# Tuning a minibinder against a TrmB domain from Nitrosotenuis

The target is a TrmB N-terminal domain-containing transcription regulator from Nitrosotenuis: MTGGEKMFTINGNGKEVAELFKKFGLNEYESRVYFTLQISGKTKVGKLWVPAGVPQSKVYNTVQMLSTKGLVETTNLKPLEVRAKPFLRFANEYLTDKKCSLYEIQEKIDGYREVTRNNKLVRVVV

The starting design is a helical minibinder of 65 residues: SLMIEALKVDIYMAKIAIEKYGLSDSIIKLLKEVIELFESGDIKASMKKFEKLYKKINKAVKEQQ

Computed backbone of the complex, before any changes:
Amino acid sequence: MTGGEKMFTINGNGKEVAELFKKFGLNEYESRVYFTLQISGKTKVGKLWVPAGVPQSKVYNTVQMLSTKGLVETTNLKPLEVRAKPFLRFANEYLTDKKCSLYEIQEKIDGYREVTRNNKLVRVVV
Amino acid sequence: SLMIEALKVDIYMAKIAIEKYGLSDSIIKLLKEVIELFESGDIKASMKKFEKLYKKINKAVKEQQ
Repeated sequence: MTGGEKMFTINGNGKEVAELFKKFGLNEYESRVYFTLQISGKTKVGKLWVPAGVPQSKVYNTVQMLSTKGLVETTNLKPLEVRAKPFLRFANEYLTDKKCSLYEIQEKIDGYREVTRNNKLVRVVV
Repeated sequence: SLMIEALKVDIYMAKIAIEKYGLSDSIIKLLKEVIELFESGDIKASMKKFEKLYKKINKAVKEQQ
């Protein structure tokens, strides 16, 4: 029952990480840049394209997209620097947003059910 | 759960950074504490301790640069 494969393995971790990042809406360039920043720490944006393996022409837009998602922080200084935030923080914010959306949907369903049971549907409007 | 998967990813990336920069024994000990809490099922405590670990890793990496 238990005692099979360990839950966390080195050999599969890179592929599992990439797949998880994709589930959270990161494209391949975003995933490569974010992973690189997590490993290397605060880095000049203009230098990221080499270790991340992304086109030099794409690196600034990729950082901007990650910043919009809340996965990185940029500085106002020249040259621009960027550092990663923990993935856990992004995931927590993502789940909170999904929970709020689910609560909103549930409230509409419950309101519809109560009105349908007691009265005609036309009084459901919120 | 998605929070558990996110924490796994953060732990994995922290391990890589610690190895790459040869970070101190105190940081390695903190990582071990995070993992112990994770494996014991105390996910909330593990997450809280990871935030502390993450700050220490970032500071230590910056000091090597």

The site is largely hydrophobic. Target helices supply V17, L20, F21, F24, F35 and I39, along with a stretch from F87 to L95. Nearby lie polar Q38 and S40 and positively charged R83, K85 and R89. The binder lays its first helix across this surface, with its third helix alongside.

All structures and binding outcomes here are computational predictions, and none has been measured. Each design adds mutations to the running best and is compared with it.

## 1. E51L and N58H

In the binder's third helix, E51 forms a salt bridge with target R89, while N58 only grazes target R83. Replacing them with leucine and histidine is predicted to be beneficial, and both mutations carry forward.

L51 packs against target P86 and H58 against target R83. The added packing may outweigh the lost salt bridge, even with binder K55 now near the like charge of target R89. Neither mutation can be credited alone.

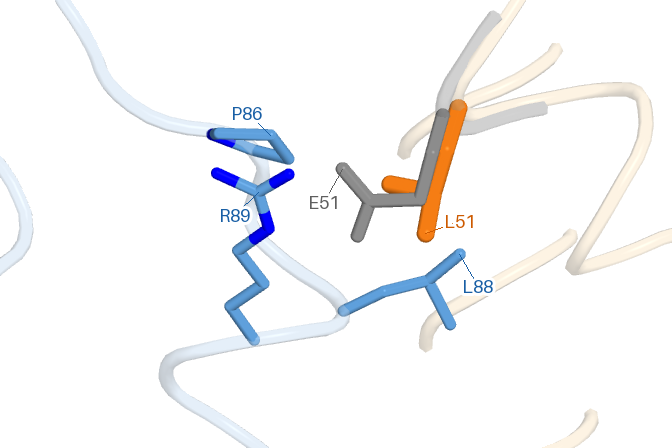
E51L beside target P86, L88 and R89, with the old side chain gray, the new one orange and target residues blue. Each close-up shows one of several predicted models, with close polar atoms joined by dashes; the text goes by what most predictions agree on, which may be fewer bonds.

## 2. I16L, F38Y and Y54H

Binder I16, in the first helix, rests on target F35 and I39, and binder F38, in the second, has no steady target contact. Binder Y54 packs on target Q38, K85 and P86 and hydrogen-bonds to the A84 backbone. The design ranks better and becomes the running best.

L16 keeps the same partners, and binder Y38 stays off the interface. H54 retains target K85 and P86 while hydrogen-bonding to target Q38. Elsewhere, binder K8 gains a salt bridge to target E16, binder M13 reaches target I39, and binder H58 hydrogen-bonds to target R83. A better polar fit could explain the joint gain.

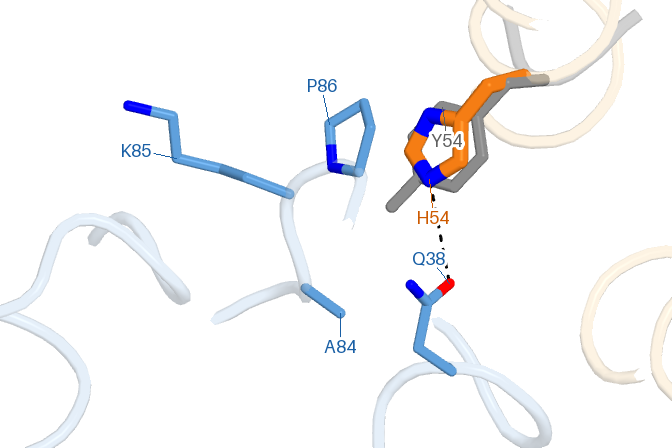
Y54H with target Q38, A84, K85 and P86.

## 3. M3R, L7K and I35E

In the first helix, binder M3 lies against target A91, N92 and L95, and binder L7 against target L88. Binder I35 has no lasting target contact. Putting charges at all three is predicted to destabilize the complex severely.

The pose shifts. R3 hydrogen-bonds to target N92 but gives up the methionine's packing, K7 remains on target L88, and E35 finds no partner. Binder Y12 also leaves target F35. Charged groups probably suit this nonpolar patch poorly.

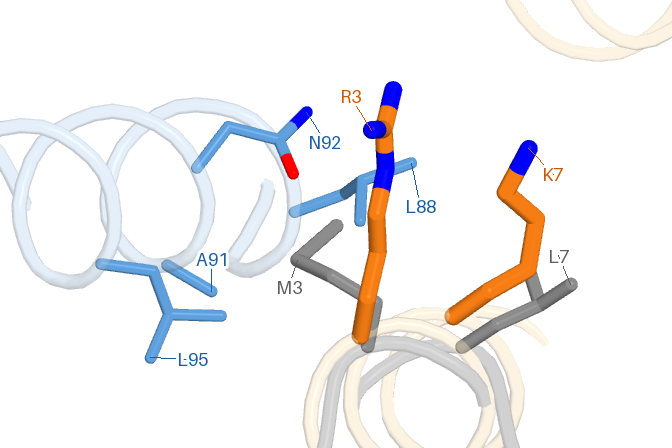
M3R and L7K with target L88, A91, N92 and L95.

## 4. I11W

Binder I11 sits in the first helix without consistently touching the target. With tryptophan there, the design ranks far worse.

W11 makes no steady contact either, but its neighbors rearrange: binder K8, Y12 and M13 lose target E16, F35 and I39, respectively. The bulky ring may disturb how the helix sits.

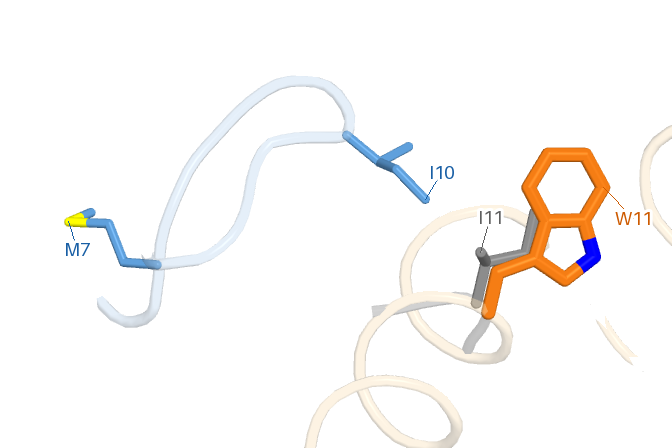
I11W with target M7 and I10.

## 5. L31N

Binder L31 belongs to the second helix and has no steady partner on the target. Changing it to asparagine is expected to hurt.

N31 also stays off the target, so contacts do not explain the result. Asparagine is more polar and a poorer helix former than leucine, which might weaken the binder's own fold.

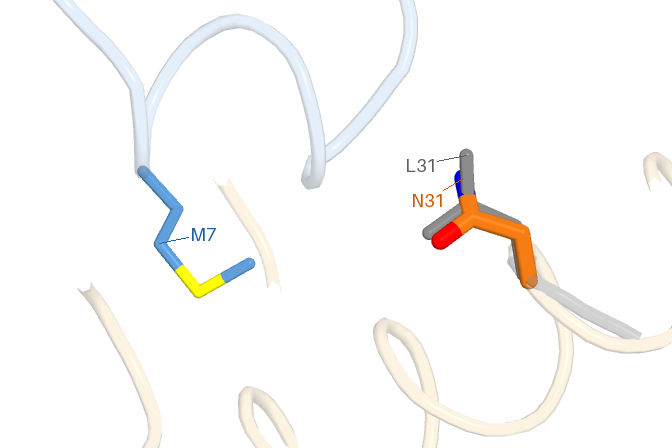
L31N with target M7.

## 6. L2R, V9Y and M47I

Binder L2 covers target F24 and L95, binder V9 nestles against target V17, L20 and F21, and binder M47 touches target L88. The combination is predicted to be strongly deleterious.

The variant has no reliable placement on the target, so its contacts cannot be read. A charge at position 2 or a large ring at position 9 could plausibly disrupt these hydrophobic patches.

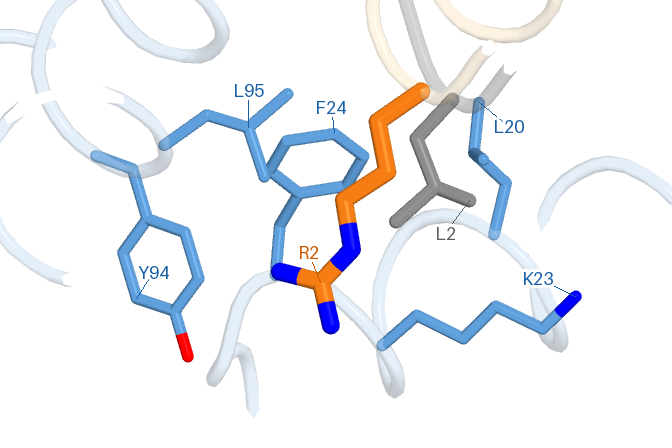
L2R, with the variant laid onto the earlier design's pose, near target L20, K23, F24, Y94 and L95.

## 7. K15I, E39L and H58W

Binder K15 and E39 lack steady target contacts, whereas binder H58 packs against target R83 and hydrogen-bonds to it. Making all three hydrophobic is expected to hurt badly.

Again the prediction settles on no convincing binding arrangement. Tryptophan may be a poor stand-in beside the target's arginine, but the loss of two binder charges could also matter.

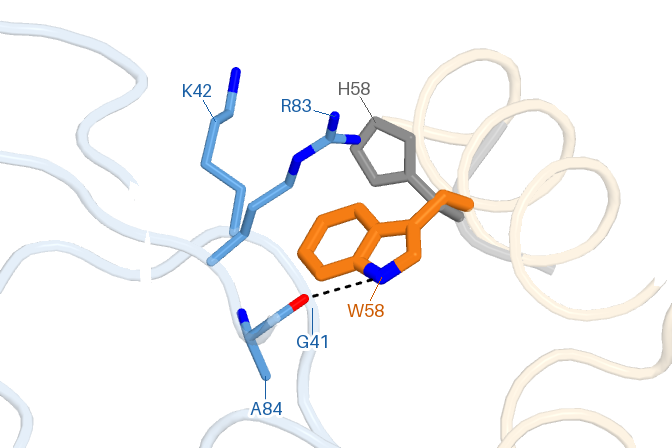
H58W with target G41, K42, R83 and A84.

## 8. Y12Q

Binder Y12, midway along the first helix, packs on target V17 and F35. Glutamine in its place ranks far worse.

Q12 leaves both partners and touches target F8 instead. This lone mutation suggests that the tyrosine's broad ring supplies packing that a flexible amide cannot.

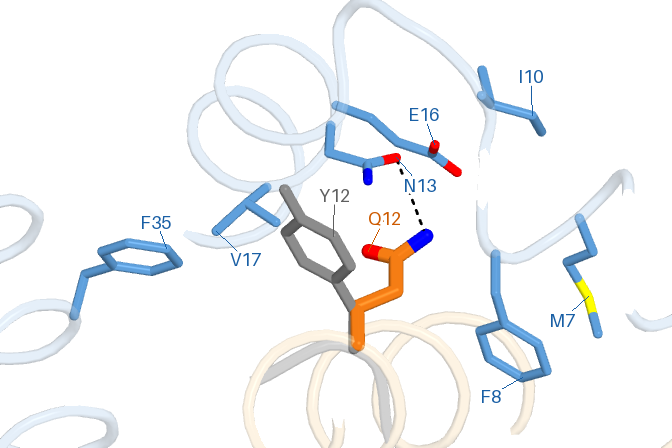
Y12Q with target M7, F8, I10, N13, E16, V17 and F35.

## 9. Y12H

The same binder tyrosine, lying on target V17 and F35, now becomes histidine. A large destabilization of the complex is predicted.

H12 contacts only target N13, while binder K8 loses target E16 and binder M13 loses target I39. An aromatic ring alone seems insufficient, perhaps because histidine is smaller and more polar than tyrosine.

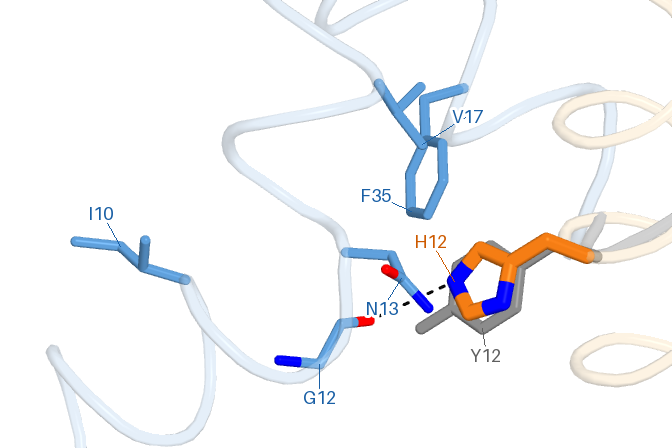
Y12H with target I10, G12, N13, V17 and F35.

## 10. M3Y, L7M and E39L

Binder M3 contacts target A91, N92 and L95, binder L7 contacts target L88, and binder E39 has no steady partner. Together, the mutations are predicted to be highly deleterious.

Y3 moves to target L88 and N92, M7 keeps L88, and binder L39 stays off the interface. Farther along, binder Y12 and M13 lose target F35 and I39. A rigid ring may fit position 3 less well than flexible methionine, though this design does not isolate it.

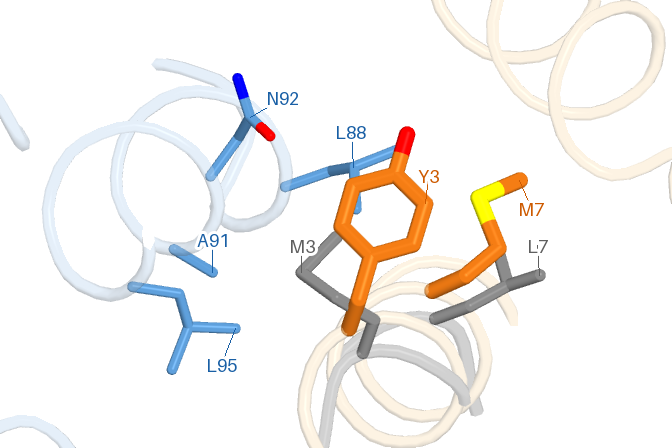
M3Y and L7M with target L88, A91, N92 and L95.

## 11. L16M, H54Y and H58Q

Binder L16 rests on target F35 and I39. Binder H54 hydrogen-bonds to target Q38 and packs on K85 and P86, while binder H58 engages target R83. This design ranks worse.

M16 keeps the leucine's partners, and Y54 keeps the histidine's while regaining the bond to the target A84 backbone. Q58, however, abandons R83 and merely brushes A84. That loss is a plausible cause, since the other positions hold their contacts.

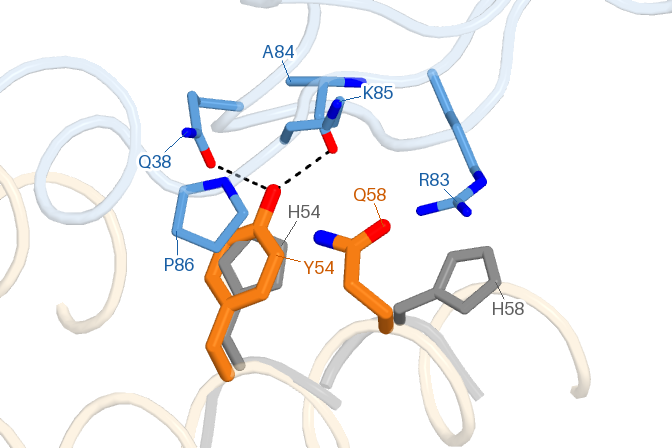
H54Y and H58Q with target Q38, R83, A84, K85 and P86.

## 12. Y21H

Binder Y21, at the end of the first helix, packs on target S40 and hydrogen-bonds to its backbone. Histidine here is predicted to stabilize the complex, and the mutation joins the running best.

H21 still packs on S40, but its hydrogen bond goes to the backbone of target I39. The shorter ring may meet this polar edge with better geometry.

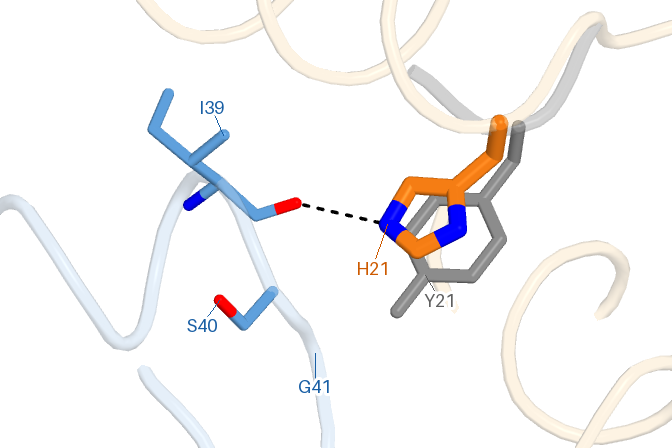
Y21H with target I39, S40 and G41.

## 13. L2I, E36Q and L51F

Binder L2 lies on target F24 and L95, binder L51 on target P86 and R89, and binder E36 makes no steady contact. These mutations are expected to hurt.

I2 adds target L20, F51 adds target L88, and Q36 stays off the interface. Yet binder E5 loses target L20, and binder H54 loses its hydrogen bond to target Q38. The new packing may come at its neighbors' expense.

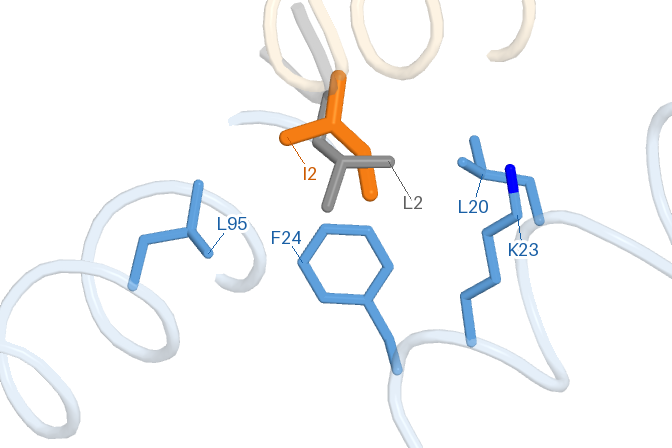
L2I with target L20, K23, F24 and L95.

## 14. Y12R and M13V

Binder Y12 now packs on target N13, V17 and F35, and binder M13 spans target F21, F35, Q38 and I39. The double mutant ranks far worse.

R12 only skims target F8, T9 and I10, and the shorter V13 no longer reaches target F21. Binder H21 and H54 also shed contacts. Losing the tyrosine's packing fits the earlier results at position 12, and valine may add to the cost.

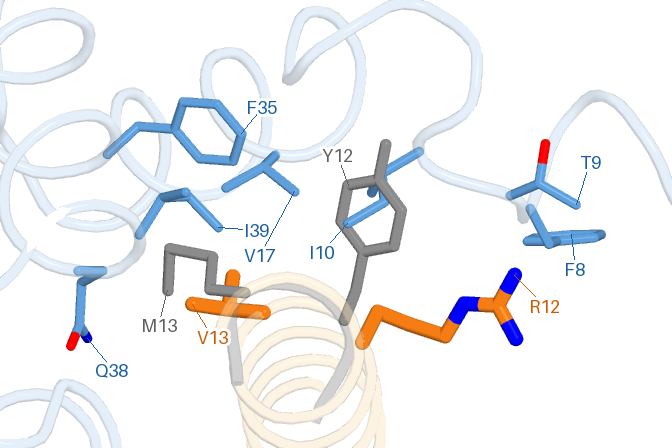
Y12R and M13V with target F8, T9, I10, V17, F35, Q38 and I39.

## 15. I35V

Binder I35, in the second helix, has no steady target contact. Trimming it to valine is predicted to be neutral, so the running best keeps isoleucine.

V35 touches target F8 and I10, outside the main site. These peripheral contacts apparently add little.

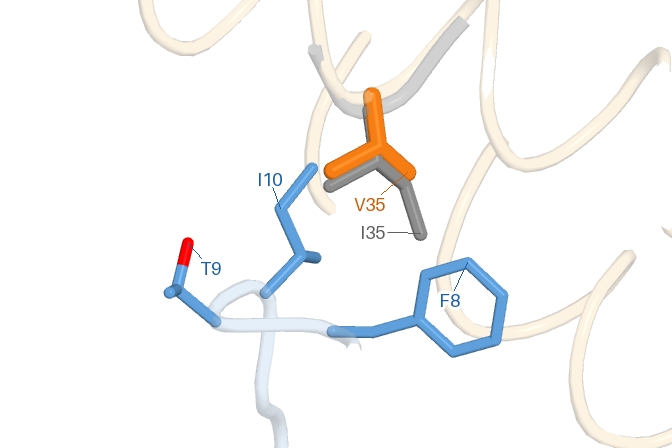
I35V with target F8, T9 and I10.

## 16. L7F, L16H and I35N

Binder L7 packs on target L88 and binder L16 on target F35 and I39, while binder I35 lacks a steady partner. The set is predicted to be deleterious.

F7 stays on L88, and N35 makes no steady contact. H16 keeps target I39 but trades F35 for I10. A polar ring may cover the target's phenylalanine less well than an aliphatic chain, although the other mutations could contribute.

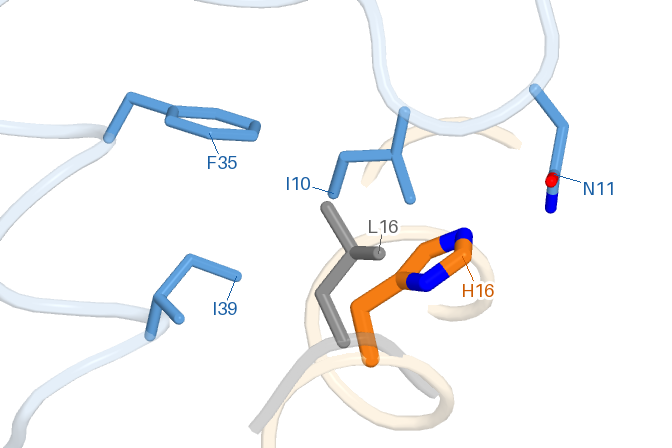
L16H with target I10, N11, F35 and I39.

## 17. E39K

Binder E39 sits in the second helix with no lasting hold on the target. After its charge is reversed, the design ranks about the same and is not carried forward.

K39 just grazes target M7. With no salt bridge to the target made or broken here, the sign of the charge seems to matter little.

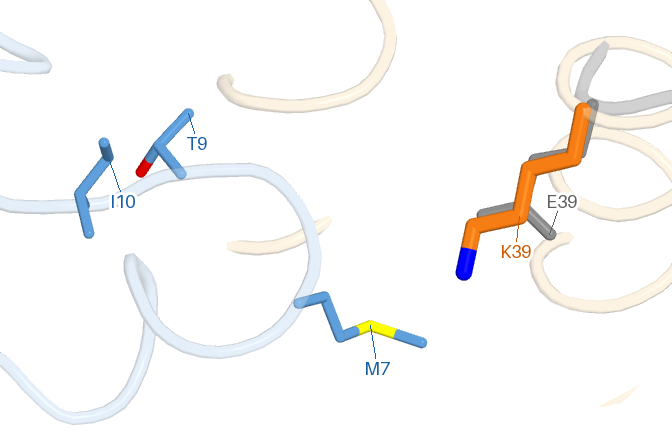
E39K with target M7, T9 and I10.

## 18. M3E and V9L

Binder M3 packs on target A91, N92 and L95, and binder V9 on target V17, L20 and F21. The pair is expected to hurt considerably.

E3 is left with only glancing contact to N92 and L95. L9 keeps the valine's partners and adds target F87. Lost packing at position 3 is a likely contributor, but crowding by the larger leucine remains possible.

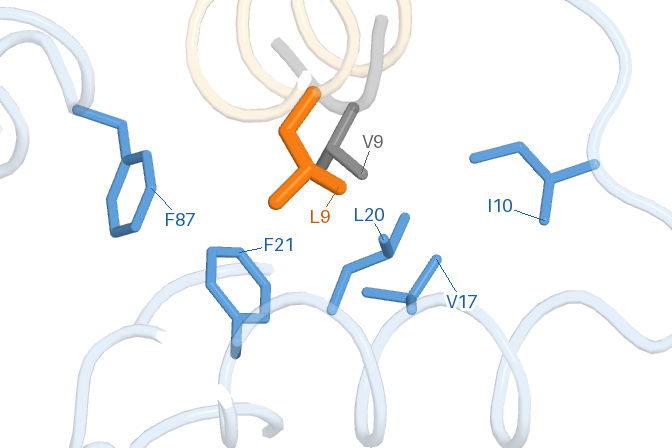
V9L with target I10, V17, L20, F21 and F87.

## 19. A6I, V9I and Y12Q

Binder A6 sits against target F87, binder V9 against target V17, L20 and F21, and binder Y12 against target N13, V17 and F35. The changes are predicted to destabilize the complex greatly.

I6 reaches target F24, L88 and A91 as well as F87. I9 swaps target F21 for E16, and Q12 loses target F35. Binder M3, E5 and L7 all give up contacts, suggesting that extra bulk displaces the helix. Y12Q ranks far worse even alone, however, so the isoleucines' share is uncertain.

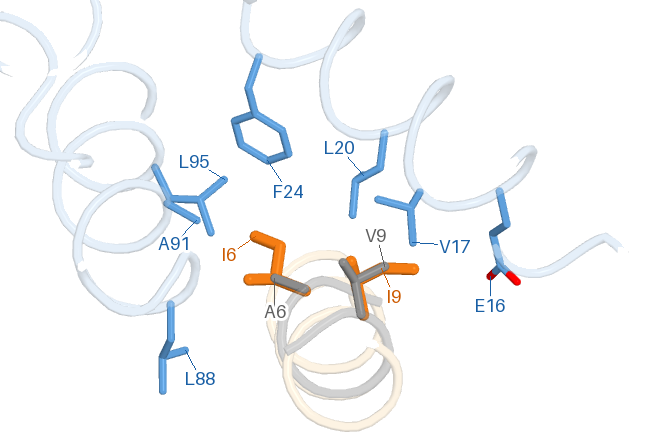
A6I and V9I with target E16, V17, L20, F24, L88, A91 and L95.

## The final design

The overall best is design 12, carrying I16L, Y21H, F38Y, E51L, Y54H and N58H: SLMIEALKVDIYMAKLAIEKHGLSDSIIKLLKEVIELYESGDIKASMKKFLKLHKKIHKAVKEQQ

It ranks far better than the starting design, and its interface is predicted with confidence.

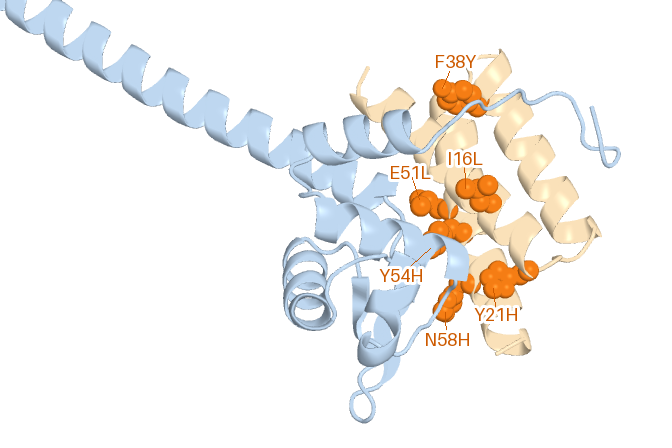
The final complex, with the target pale blue, the binder pale orange and side chains that differ from the start as orange spheres.

## What this target wants from a binder

The predictions favor a closely fitted hydrophobic face on the binder's first helix. The clearest preference is tyrosine at position 12, against target V17 and F35. Around it, the best design keeps binder L2 and M3 near target L95, small A6 on target F87, V9 on target V17, L20 and F21, and M13 and L16 on target F35 and I39. Evidence for these comes from combined mutations and is less certain. Binder D10, never varied, hydrogen-bonds to target Q38 and the F87 and L88 backbone.

Along the polar edge, the predictions favor histidine at binder position 21, by the target I39 backbone. Histidines at 54 and 58, facing target Q38 and R83, and leucine at 51, on target P86, arrive in beneficial combinations.

The predictions argue against replacing binder Y12 with glutamine, histidine or arginine, placing charges on the hydrophobic face, or enlarging its small residues. They also disfavor tryptophan at binder position 11 and asparagine at 31, although neither position steadily touches the target. Added contacts are no guarantee of a better rank, particularly when existing ones are displaced.